User: The target is a single-stranded DNA-binding protein from Veillonella, possibly just one domain of it, and the binder is a nanobody.

Target sequence: MISQNEVHLAGWLVNDAVVGYTKDNREVAIFTMVTYRDNDREKKEYHRVVSLRNASEIGILKSGEGVHVWGTLHTRTYTTKNGIEKTVTEIVAHNVTMEM

Starting nanobody: QVQLQESGGGLVQPGGSLRLSCAASGDLSIDATVGWYRQSPGKQRELVATIGSNGITNHVYSVKGRFTISRENAKNAWYLQMNSLKPEDTGVYYCHAFDINLGQSWGQGTQVTVSS

Where is the site?

Advisor: It lies mostly on strands, including target V18 through T22, N25, V28, I30, R48, R76 and Y78, with K23 and K81 in loops. Nanobody numbering is sequential along the chain. All structures and outcomes here are computed, with effects on binding inferred from predicted complexes rather than measured. Each step modifies the best design so far, the incumbent.

User: What does N101L do in the nanobody's CDR3?

Advisor: N101 hydrogen-bonds to target R76 and rests against Y78. With leucine the design ranks worse, and no reliable pose emerges. Leucine's side chain cannot hydrogen-bond, which may contribute.

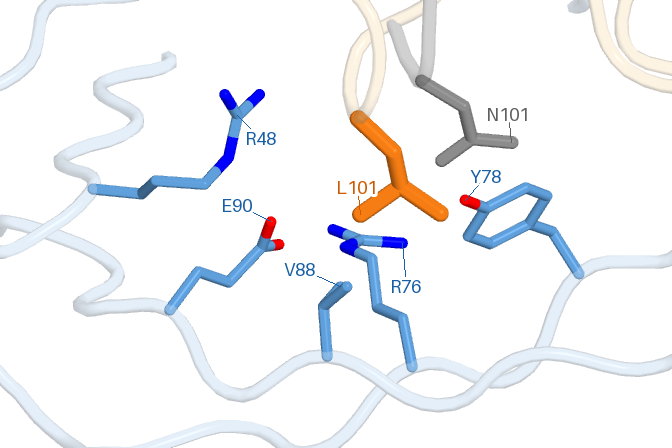
N101L near target R48, R76 and Y78, with the old side chain gray, the new one orange and target residues blue. Each close-up shows one of several predicted models, with close polar atoms joined by dashes; the text counts only contacts that most of the models share.

User: And F98S, in the same loop?

Advisor: F98 lies across target V18, V19, G20, Y21, V28 and I30. The modelled interaction gets much weaker, and the nanobody's placement becomes uncertain. Small, polar serine probably leaves this largely hydrophobic patch uncovered.

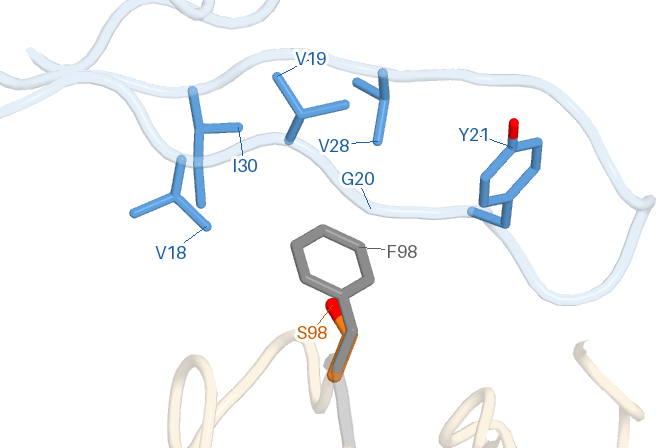
F98S overlaid on the earlier pose, with target V18, Y21, V28 and I30.

User: What about N58D in CDR2?

Advisor: N58 only grazes target Y21 and N25. The variant comes out far behind in the prediction, without a dependable pose. Negative charge may be unwelcome here, but such light contacts don't explain so large a drop.

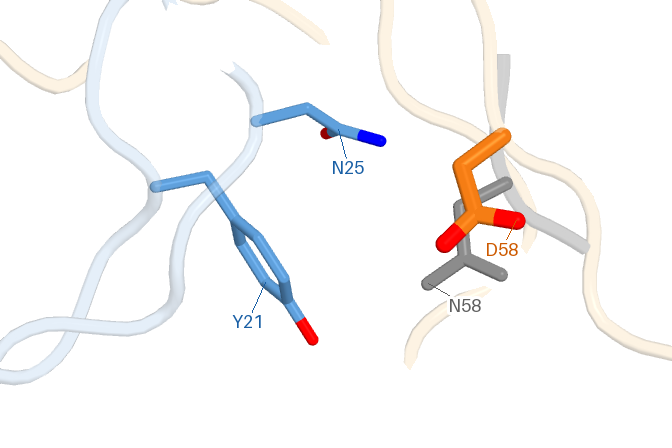
N58D beside target Y21 and N25.

User: How does G52T fare, also in CDR2?

Advisor: G52 has no consistent contact with the target. The substitution ranks better, so it enters the incumbent. T52 sits against target K23 and N25, while binder D31 now reaches K23 and binder N58 hydrogen-bonds to N25. Threonine plausibly fills empty space and steadies a loop that glycine leaves flexible.

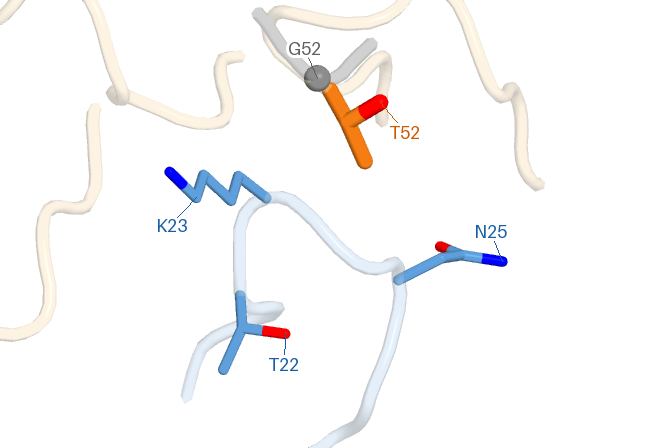
G52T with target T22, K23 and N25.

User: With T52 in place, what does T50R do?

Advisor: T50, in CDR2, just brushes target Y21. This design ranks far worse and has no trustworthy pose. Arginine's length or charge may be hard to accommodate with these particular neighbours.

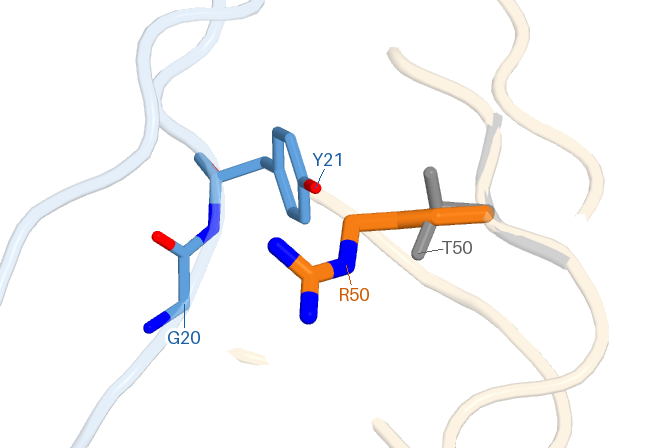
T50R overlaid on the earlier pose, near target G20 and Y21.

User: And T33S in CDR1?

Advisor: T33 hydrogen-bonds to the backbone of target Y21 and T22 and also leans on Y21. With serine, the modelled interaction gets much weaker and the pose is unresolved. Serine keeps the hydroxyl, so the missing methyl probably matters, either for packing or for aiming that hydroxyl.

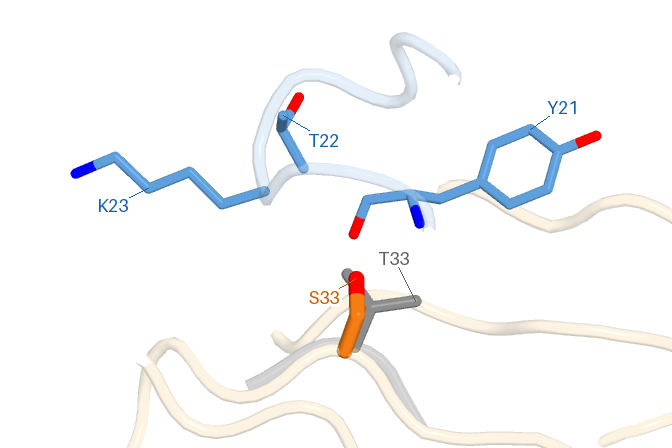
T33S overlaid on the earlier pose, with target Y21, T22 and K23.

User: What happens with T50A?

Advisor: The incumbent still has T50, in faint contact with target Y21. Alanine puts the design far behind in the prediction, with no settled placement. Threonine may help shape the nanobody's own binding face, since its target contact hardly accounts for this.

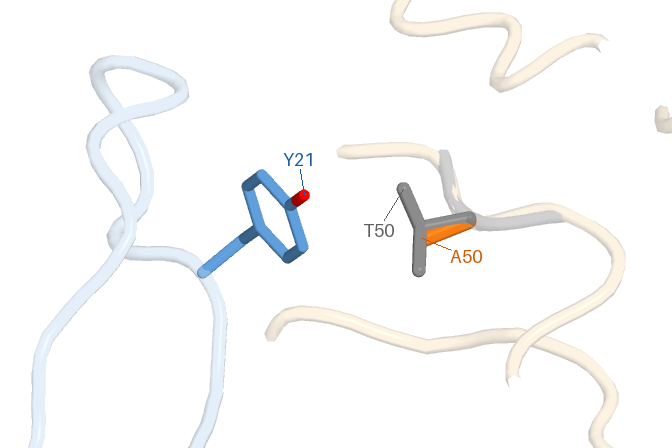
T50A overlaid on the earlier pose, beside target Y21.

User: How about D27K/I100M?

Advisor: D27 in CDR1 touches target K81, and I100 in CDR3 uses its backbone to hydrogen-bond to target R48. The pair ranks far worse, yielding no credible pose. K27 could repel K81, or methionine could disturb CDR3, but this step cannot separate the two.

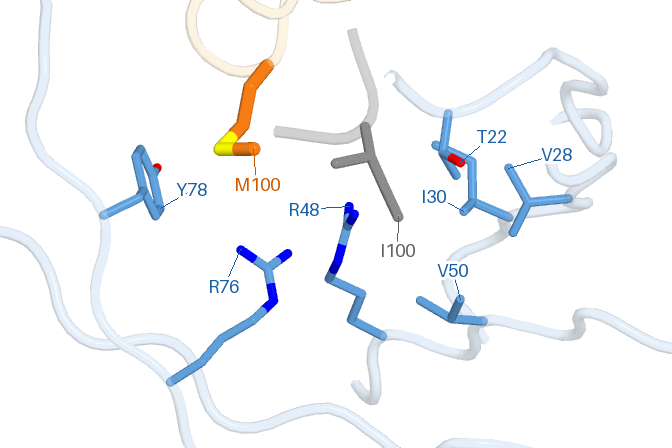
I100M overlaid on the earlier pose, near target V28, I30, R48 and V50.

User: What does T52N/I56D do in CDR2?

Advisor: T52 contacts target K23 and N25, and I56 lies against N25. The design ranks about the same, so the incumbent stays. N52 keeps the K23 contact and hydrogen-bonds to its backbone but no longer touches N25, while D56 still does. Gains and losses may cancel.

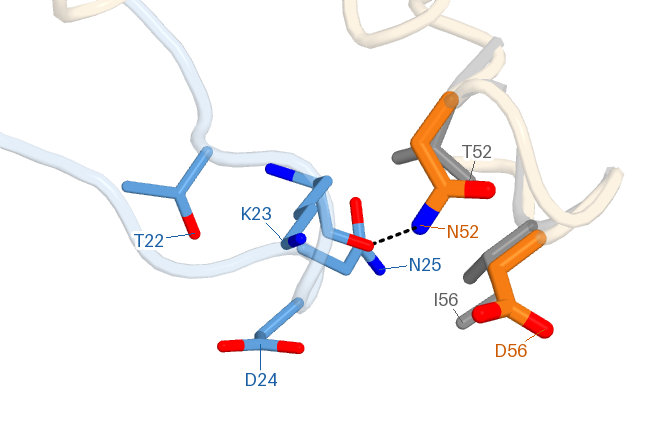
T52N/I56D with target K23, D24 and N25.

User: And D27E/F98I?

Advisor: Binder D27 meets target K81, while F98 covers V18, G20, Y21 and V28. The modelled interaction gets much weaker, and no pose is convincing. Branched isoleucine may be a poor replacement for a flat ring, though the longer acid at 27 could also be responsible.

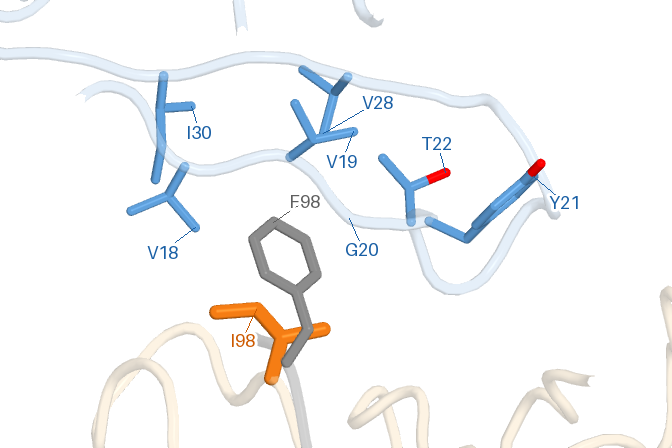
F98I overlaid on the earlier pose, with target V18, G20, Y21 and V28.

User: What about I56N on its own?

Advisor: I56 rests on target N25. Asparagine comes out ahead in the prediction and joins T52 in the incumbent. N56 keeps that contact, and binder N58 now settles against target Y21. A neutral amide probably suits polar N25 more than a hydrocarbon does.

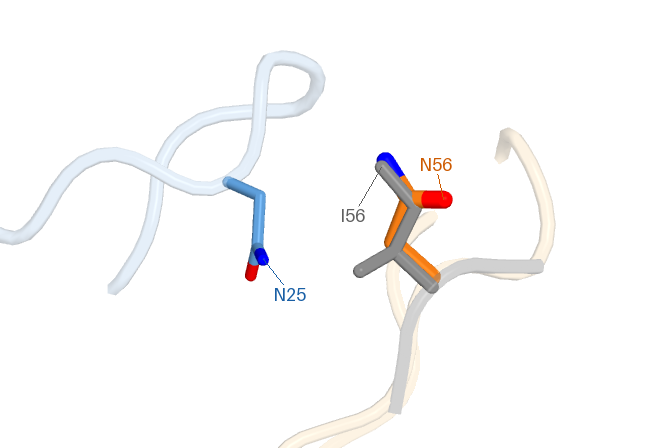
I56N beside target N25.

User: How does F98Y fare?

Advisor: F98 spans target V18, G20, Y21, V28 and I30. Tyrosine ranks far worse, leaving the binding pose in doubt. The only addition is a hydroxyl, which may crowd the patch or be buried without a partner.

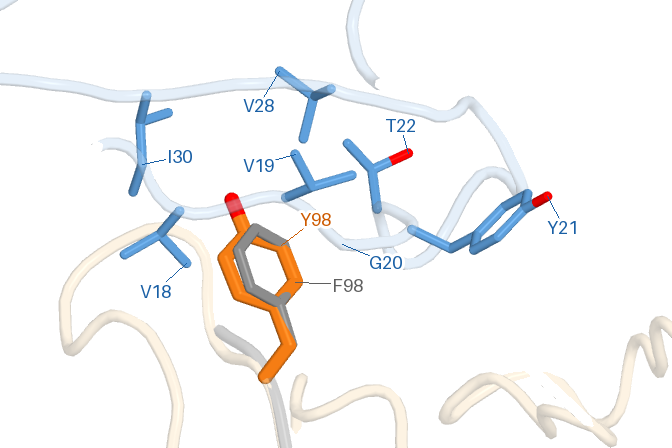
F98Y overlaid on the earlier pose, with target V18, Y21, V28 and I30.

User: And N58E/Q104K?

Advisor: N58 now touches target Y21 and hydrogen-bonds to N25, and Q104 in CDR3 lies against target V18. Together the substitutions come out far behind in the prediction, with no reliable pose. An acid at 58 echoes N58D, but lysine beside hydrophobic V18 is also a possible cause.

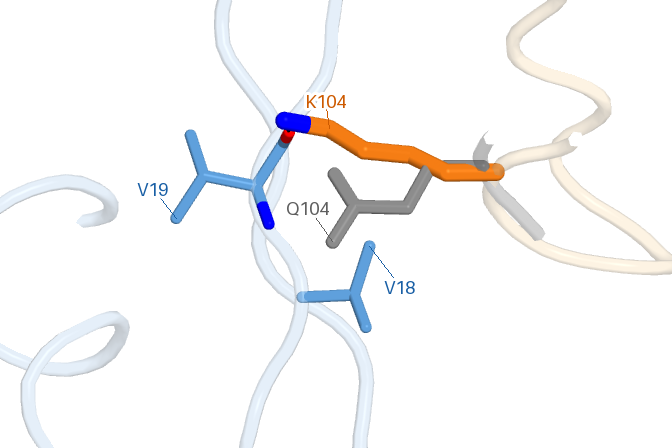
Q104K near target V18 and V19.

User: What does T50R/N54T do in CDR2?

Advisor: T50 skims target Y21, and N54 hydrogen-bonds to the backbone of target K23. The modelled interaction gets stronger, and both substitutions pass into the incumbent. R50 lies against Y21 and hydrogen-bonds to N25, T54 keeps the K23 backbone bond, and binder N58 loses its contacts with Y21 and N25.

Arginine seems to take over N58's role. Since T50R ranked far worse earlier, its effect apparently depends on T54, N56 or both, and neither new substitution can take the credit alone.

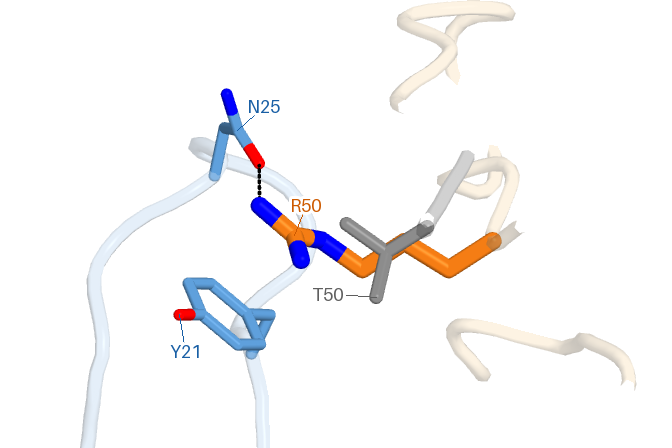
T50R with target Y21 and N25.

User: How about N101D?

Advisor: N101 still hydrogen-bonds to target R76 and touches Y78. With aspartate the design ranks far worse, even though D101 forms a salt bridge with R76 and keeps the Y78 contact. These contacts don't explain the loss. One possibility is that shielding a charge from water costs more than the salt bridge returns.

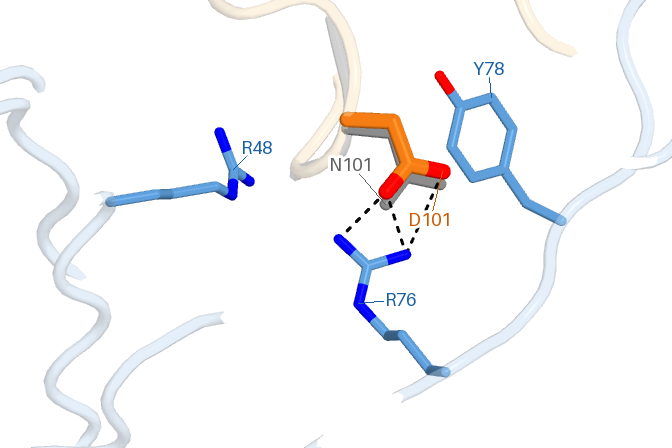
N101D with target R48, R76 and Y78.

User: And T33L/F98W?

Advisor: Binder T33 bonds to the backbone of target Y21 and T22 and touches Y21, while F98 covers V18 through Y21, V28 and I30. The modelled interaction gets much weaker, and the pose cannot be trusted. Leucine lacks the hydroxyl and tryptophan may be too bulky, so either could be at fault.

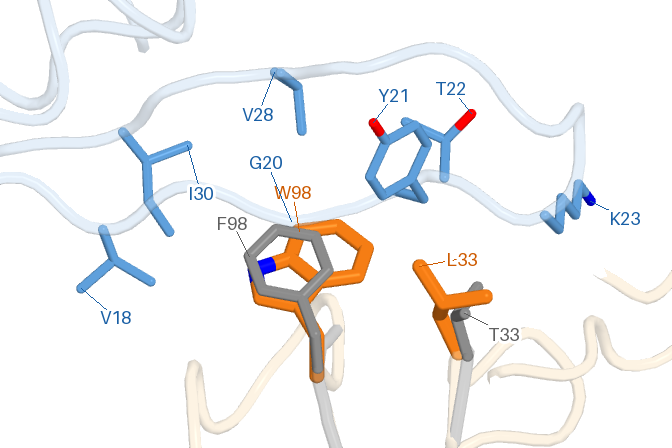
T33L/F98W overlaid on the earlier pose, with target Y21, T22, V28 and I30.

User: Which design is best overall?

Advisor: The one carrying T50R/G52T/N54T/I56N, all in CDR2. It ranks far better than the start, although its predicted interface is only moderately confident. In that model, binder D31 also forms a salt bridge with target K23, and N56 hydrogen-bonds to target N25.

Its sequence is: QVQLQESGGGLVQPGGSLRLSCAASGDLSIDATVGWYRQSPGKQRELVARITSTGNTNHVYSVKGRFTISRENAKNAWYLQMNSLKPEDTGVYYCHAFDINLGQSWGQGTQVTVSS

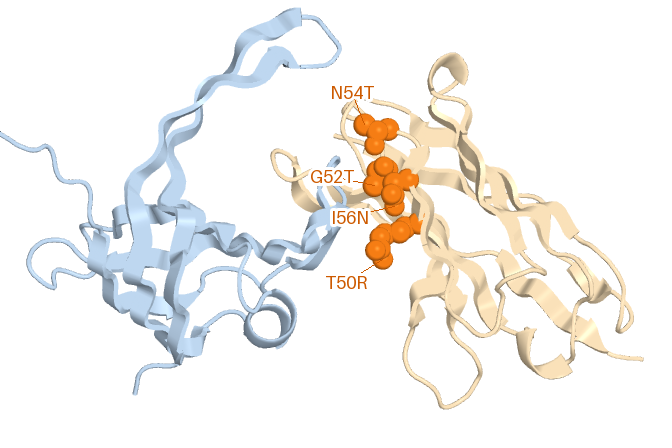
The whole final complex, with the target pale blue, the binder pale orange and side chains that differ from the start as orange spheres.

User: So what does this target want from a binder?

Advisor: The predictions favor phenylalanine at binder 98, over the patch formed by target V18 through Y21, V28 and I30, and threonine at 33, bonded to the backbone of Y21 and T22. Even the close relatives Y98 and S33 rank far worse. At 101, facing target R76 and Y78, neutral asparagine is preferred to leucine or aspartate. The backbone bond from I100 to target R48 and the contact of Q104 with V18 persist, though neither position is varied alone.

Around target K23 and N25, the predictions favor compact polar side chains: threonine at 52, asparagine at 56 and, as a pair, threonine at 54 with the longer arginine at 50 reaching Y21 and N25. They argue against resizing 98, trimming 33 or 50, placing aspartate at 58 or 101, and using R50 without its accompanying CDR2 substitutions.